The starting design was a nanobody that sat against a PAS domain-containing sensor histidine kinase from Methylococcaceae, touching it with all three CDR loops and part of its framework.

The target sequence: MKMESQEGIWVTDTDWVIFKVNQAFTHITGFSTAEALGQTPNLLRSERHDQGFYAALWHNVNTTGAWQGEIWNRRKNGEDYPAWTSITAVYGDDGAVIYYVGMQSDISQQKTAAAPIEQGLS

The starting nanobody: QVQLVETGGGSVQAGDSLTLSCAASERISSPNVTGWYRQVPGKEREPVAALINRSGVTNYADSVEGRFTISRDNAKNTMYLRMSSLKPEDTAVYYCAALRIISPGEPTEYWGQGTQVTVSS

Backbone model:
């Protein structure tokens, strides 16, 4: 059985430049490795969040080393999708950040499967 | 006004080599990422090669890997794309691009105007 819900992973240097992604990332986002490497995670930005949302997210990562939450991303084909996202700083031996790692689970299927019921129950 | 200038384009025969240059203005010296893109009329612009300054990582499109080499001369603030074993399908307008990152939410992209490469069979 193939891992259909494997987490998409990106890794950046301290300038937030993506230098590594996994295959799940390319499957989920529609961006190839060649398209993603050399970009920042803004590659996935949707219009569902304002500038303040992203500023607070990056501030938390820079100050506490982590952030978790739901982010509405945008695939290469323009489709917005919700992803449960974990972003963490990785520290070297001297305690300085050396990488940032982002992991995302595409939760669009969970959202579409949970259609609201507004009428009488059975 | 113009911050990236491509040179070195032209017409060549299949199997030939060609080197493109991208000179950057002093305003965008030491970009975080530099790269080459190409566009064939009627198609979307596609990535060709990228160089990540901090890590030194290079990345190539599958169609050019092993034939193209991206490099940089820091003293001249100039990036190069060395293209060998050229094929007719490499015919396109080639664009130089650079990325400056002040904060993770605010990358700035810079683009050149493009240089034509034509490869005859």
């Amino acid at each position: 059985m193939k891992m259909e819900s494997q987490e998409g992973i990106w890794v950046t240097d301290t300038d937030w430049v993506i230098f590594k992604v996994n295959q799940a990332f390319t499957h989920i986002t529609g961006f190839s490795t060649a398209e993603a490497l050399g970009q920042t995670p803004n590659l996935l930005r949707s219009e569902r969040h304002d500038q303040g949302f992203y500023a607070a997210l990056w501030h938390n990562v820079n100050t506490t080393g982590a952030w978790q939450g739901e982010i509405w991303n945008r695939r290469k084909n323009g489709e917005d999708y919700p992803a449960w996202t974990s972003i963490t700083a990785v520290y070297g031996d001297d305690g300085a950040v050396i990488y940032y790692v982002g992991m995302q689970s595409d939760i669009s299927q969970q959202k579409t499967a949970a259609a609201p019921i507004e009428q009488g129950l059975s | 006004q113009v911050q990236l200038v491509e040179t070195g384009g032209g017409s060549v025969q299949a199997g030939d080599s060609l080197t493109l240059s991208c000179a950057a203005s002093e305003r965008i010296s030491s970009p975080n990422v530099t790269g080459w893109y190409r566009q064939v009329p009627g198609k979307e612009r596609e990535p060709v090669a990228a160089l990540i300054n901090r890590s030194g990582v290079t990345n190539y499109a599958d169609s050019v890997e092993g034939r193209f080499t991206i490099s940089r001369d820091n003293a001249k603030n100039t990036m190069y794309l060395r293209m060998s074993s050229l094929k007719p399908e490499d015919t396109a307008v080639y664009y130089c691009a650079a990325l400056r990152i002040i904060s993770p939410g605010e990358p700035t992209e810079y683009w050149g105007q493009g240089t034509q490469v034509t490869v005859s069979s």

Residues are numbered sequentially along each chain, not by an antibody scheme. All structures and changes in binding described here were computed, and none was measured.

In CDR1, N32 hydrogen-bonded to target D15, and V33 lay against target V17 and G38. In CDR2, I52 covered target V17, F19 and G38, while R54 formed a salt bridge with target D15. CDR3 reached across target T40, N42 and R45 and met two target tryptophans, W16 and W58. From the framework, Y37 and P47 touched target Q39 and E35, respectively. This design was the first template, the running best on which each round's mutations were made.

Round 1 tried S55T in CDR2, which was predicted to diminish binding. The serine had no consistent contact with the target, and the threonine variant could not be placed with confidence. The contacts did not explain why one extra methyl group mattered, and serine stayed.

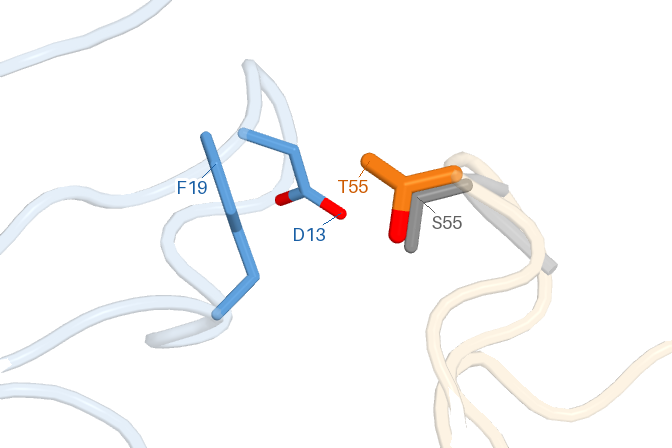
S55T is shown with the old side chain in gray, the new one in orange, and target D13 and F19 in blue. The close-ups each come from a single predicted structure, whose polar contacts are dashed; the description keeps to bonds found in a majority of the models.

In round 2, P107I in CDR3 was predicted to boost binding. Proline had rested against target N42, whereas isoleucine settled against target T40. Its branched hydrocarbon may have suited the threonine's methyl group, and removing the proline ring may also have let the loop adjust. P107I entered the template.

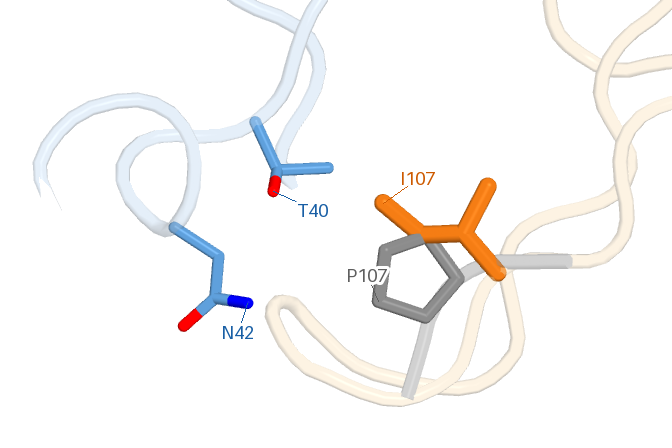
P107I is shown with target T40 and N42.

Round 3 combined N59A+I101G, and predicted binding diminished sharply. N59 in CDR2 had touched target L37, and I101 in CDR3 had covered target T40. With both shortened, no reliable binding arrangement emerged. Lost packing and a looser loop were plausible causes, but the two mutations' effects could not be separated. Neither was kept.

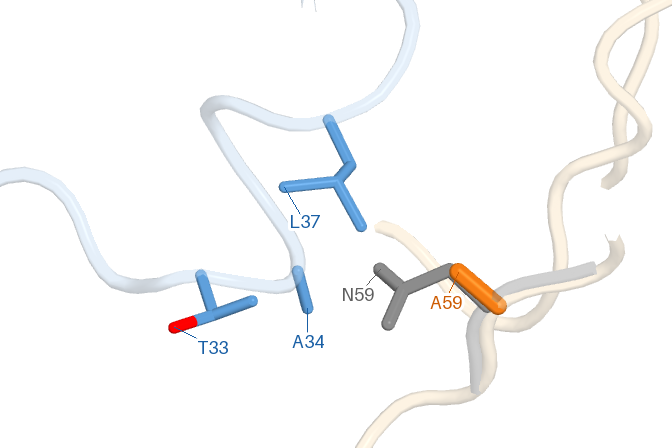
N59A is laid onto the earlier design's pose, beside target T33, A34 and L37.

V57I, in round 4, brought a predicted boost in binding. The CDR2 valine had made no lasting contact, but isoleucine, one carbon larger, reached target F19. The gain probably came from covering more of that hydrophobic ring, and the mutation was carried forward.

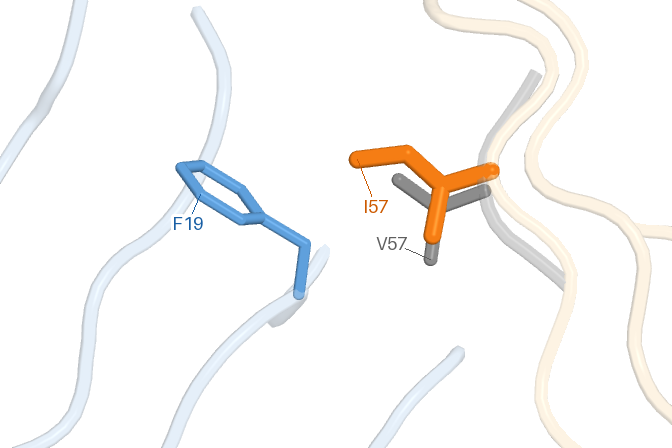
V57I is shown with target F19.

Round 5 tested P104V, which was predicted to diminish binding greatly. This CDR3 proline had nestled against target W16 and W58, and with valine the complex could not be modelled confidently. Proline sits well on aromatic faces and restrains the backbone, so hydrophobicity alone was probably a poor substitute. The template kept proline.

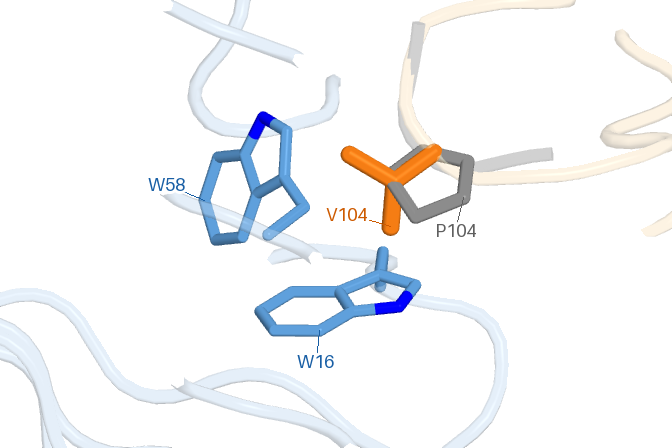
P104V appears with target W16 and W58.

Round 6 made two CDR2 mutations, I52L+I57L, and binding was predicted to diminish. The partners were unchanged: position 52 still met target V17 and F19, and position 57 still met target F19. That left the loss unexplained, though leucine's different branching may have fitted less snugly at either site. Both isoleucines stayed.

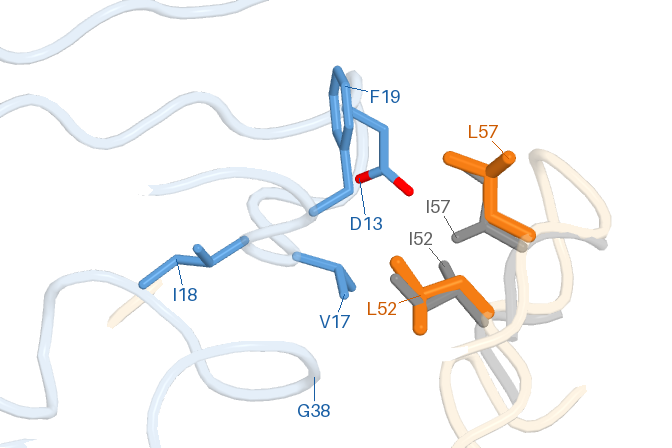
I52L+I57L is shown with target D13, V17, I18, F19 and G38.

In round 7, I101V+G105W in CDR3 was predicted to boost binding greatly. Valine preserved the contact with target T40. Glycine had only grazed target R45 and W58, but tryptophan lay against target P41, Y54, L57 and I87, with a backbone hydrogen bond to target R45.

Elsewhere, binder E44 gained a salt bridge to target K76, binder L99 met target Q39, and binder P104 formed a backbone-to-backbone hydrogen bond with target N42. Covering a hydrophobic patch with a large ring was a plausible explanation, although neither mutation was tested alone. Both joined the template.

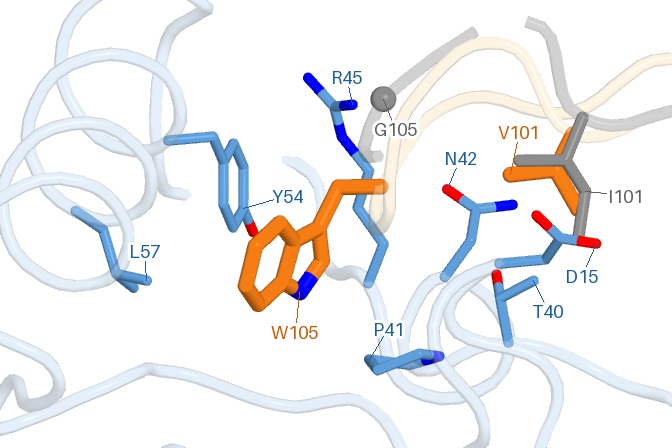
I101V+G105W is shown with target residues including T40, P41, R45, Y54 and L57.

Round 8, N53R+R54L in CDR2, left predicted binding about the same. Leucine gave up the salt bridge from position 54 to target D15, while touching target D13, T14 and D15. Position 53, previously without a steady partner, took over that bridge through its new arginine. The relocated charge may have compensated, and the template was unchanged.

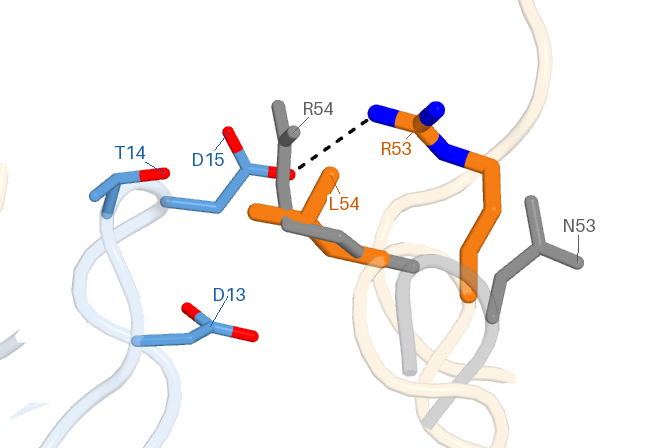
N53R+R54L appears beside target D13, T14 and D15.

With N32S in round 9, binding was predicted to diminish steeply. The CDR1 asparagine had hydrogen-bonded to target D15, whereas serine merely touched it, perhaps too short to make the bond. Binder I52 gained contact with target G38, but the losses included binder E44's bridge to target K76 and binder P47's contact with target A34. That suggested N32 helped to seat the whole nanobody, and it stayed.

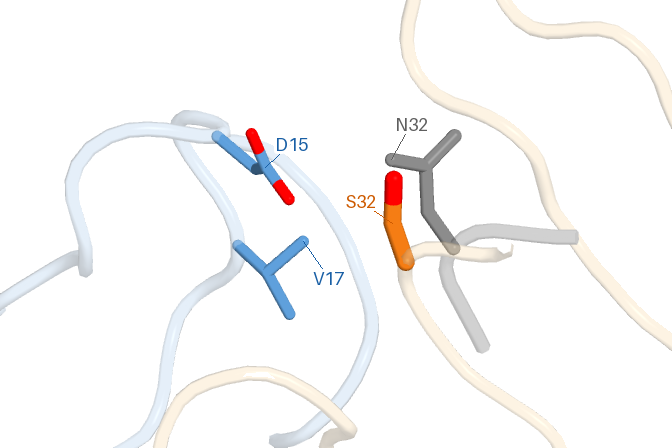
N32S is shown with target D15 and V17.

Round 10 returned to S55T, now on the updated template, and predicted binding was essentially unchanged. Serine still had no regular partner, and threonine only brushed target D13. The mutation was not kept. Its milder effect than in round 1 suggested that tolerance here depended on the rest of the interface.

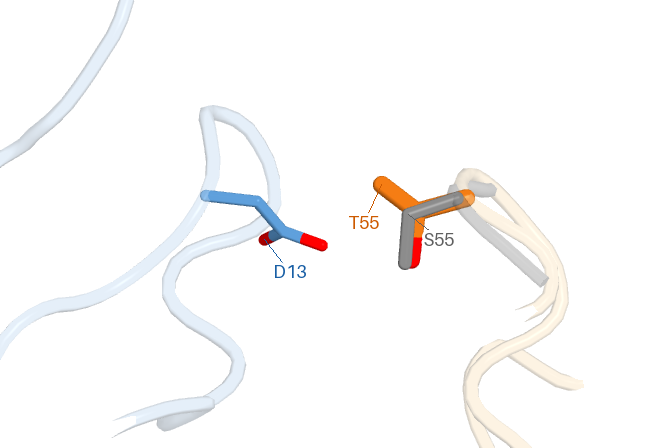
S55T is shown beside target D13.

Round 11 paired L99D+I107L in CDR3 and was predicted to diminish binding severely. L99 had leaned on target Q39, while aspartate scarcely reached target G38. Leucine at 107 kept target T40 but lost target N42, which isoleucine by then also touched, and binder E44's salt bridge disappeared. Replacing a packing side chain with a charge may have been costly, but either mutation could have contributed. Both were dropped.

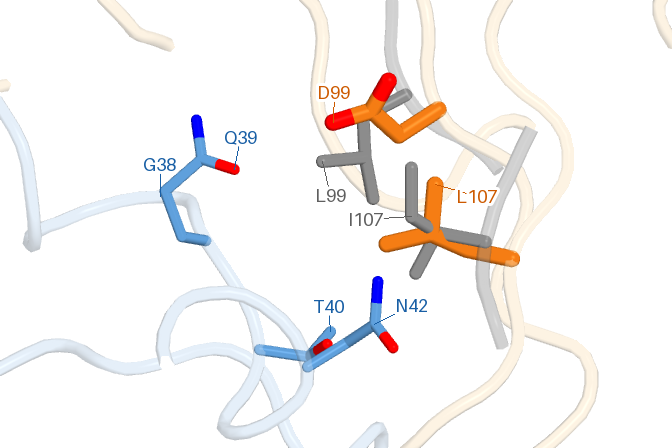
L99D+I107L appears with target G38, Q39, T40 and N42.

N59V, in round 12, made no appreciable difference to predicted binding. Valine rested on target L37 just as the CDR2 asparagine had, and binder I52 picked up target G38. The position apparently did not need an amide, but with nothing gained, the template kept N59.

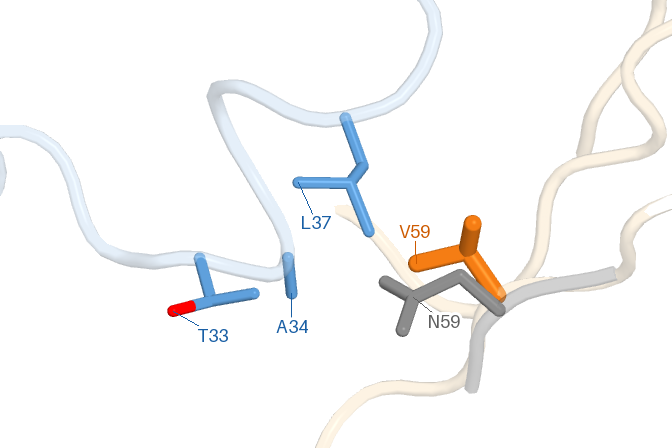
N59V is shown with target T33, A34 and L37.

In round 13, N32S+E109K was predicted to diminish binding greatly. Serine again lost the hydrogen bond to target D15, while CDR3 position 109 skimmed target Q39 with either charge. Framework E44 and P47 lost their contacts, although binder I52 and N59 each gained one. N32S alone had already caused a large drop, so little could be inferred about the lysine. Neither was retained.

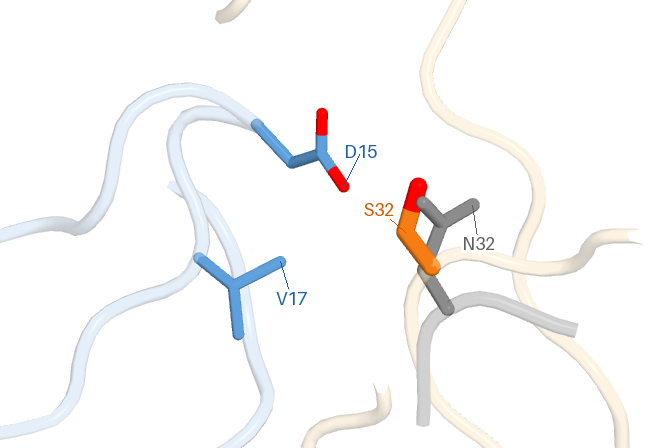
N32S, one mutation of the pair, appears with target D15 and V17.

Round 14 introduced V101K+E106Y in CDR3, and predicted binding diminished heavily. V101 had sat against target T40, and E106 had lightly touched target N42. The variant had no dependable placement. A long, charged lysine may have fitted badly where valine had packed, though the tyrosine's share was unknown. The template stood.

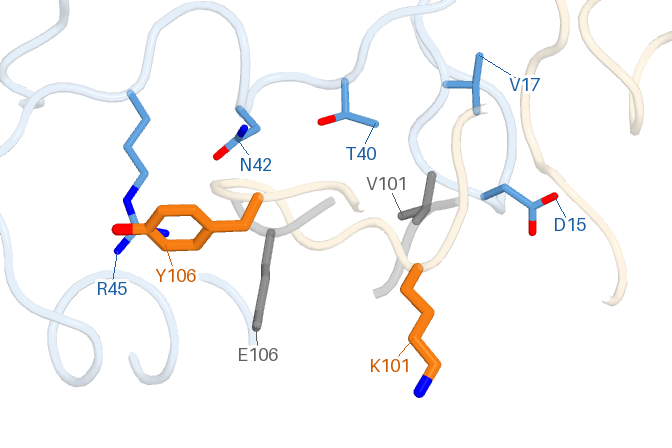
V101K+E106Y is laid onto the earlier design's pose, with target D15, V17, T40, N42 and R45.

For L99V in round 15, the prediction was diminished binding. The shorter CDR3 side chain no longer held target Q39, and binder E44's salt bridge was lost, despite new contacts from binder I52 and N59. As valine is also hydrophobic, leucine's reach seemed to matter, consistent with round 11. L99 remained.

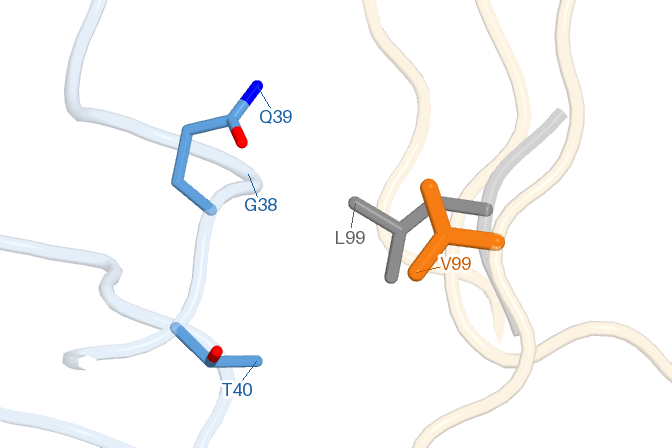
L99V is shown with target G38, Q39 and T40.

Round 16 tested V101R, which was predicted to diminish binding drastically. Valine had lain against target T40, and with arginine no trustworthy complex emerged. Even with acidic target D15 nearby, the site seemed to prefer a compact hydrophobic group to a long, positive one. The mutation was discarded.

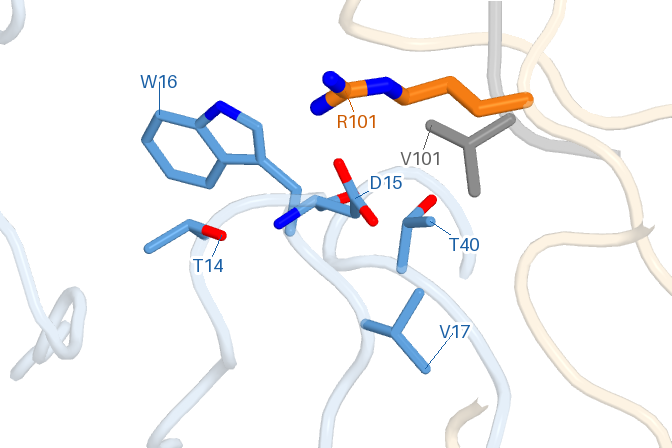
V101R appears with target T14, D15, W16, V17 and T40.

The best design overall was therefore the template from round 7, carrying V57I+I101V+G105W+P107I. Its interface was modelled with confidence, and it was predicted to bind far better than the starting nanobody.

The final sequence: QVQLVETGGGSVQAGDSLTLSCAASERISSPNVTGWYRQVPGKEREPVAALINRSGITNYADSVEGRFTISRDNAKNTMYLRMSSLKPEDTAVYYCAALRVISPWEITEYWGQGTQVTVSS

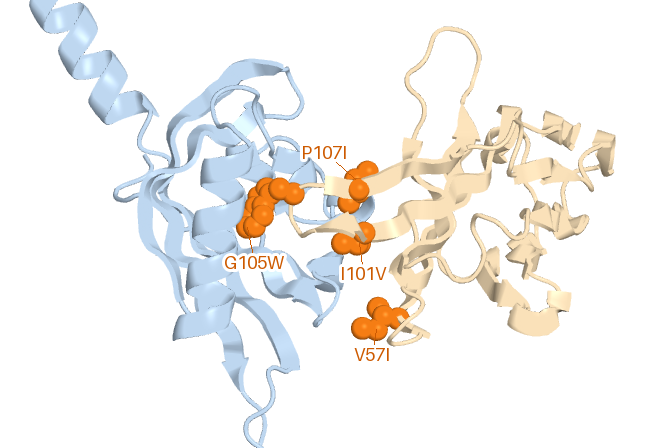
The whole final complex is shown with the target in pale blue, the binder in pale orange, and side chains that differ from the start as orange spheres.

Against this target, the predictions favored a hydrophobic, closely fitted CDR3. That meant tryptophan at 105, introduced together with V101, on target P41, Y54, L57 and I87, and proline at 104 against target W16 and W58. Valine or isoleucine at 101 and isoleucine at 107 suited target T40, and leucine at 99 reached target Q39. In the other loops, they favored isoleucines at 52 and 57 over target V17 and F19, and asparagine at 32 hydrogen-bonded to target D15. An arginine could bridge to that aspartate from either binder position 53 or 54.

Binder position 59 tolerated valine, while 55 tolerated threonine only in the later template. The predictions argued against shortening the side chains at binder positions 32 or 99, putting a long, positive one at 101, or trading P104 for valine. Even exchanging both CDR2 isoleucines for leucines was disfavored, so side-chain shape appeared to matter alongside hydrophobicity.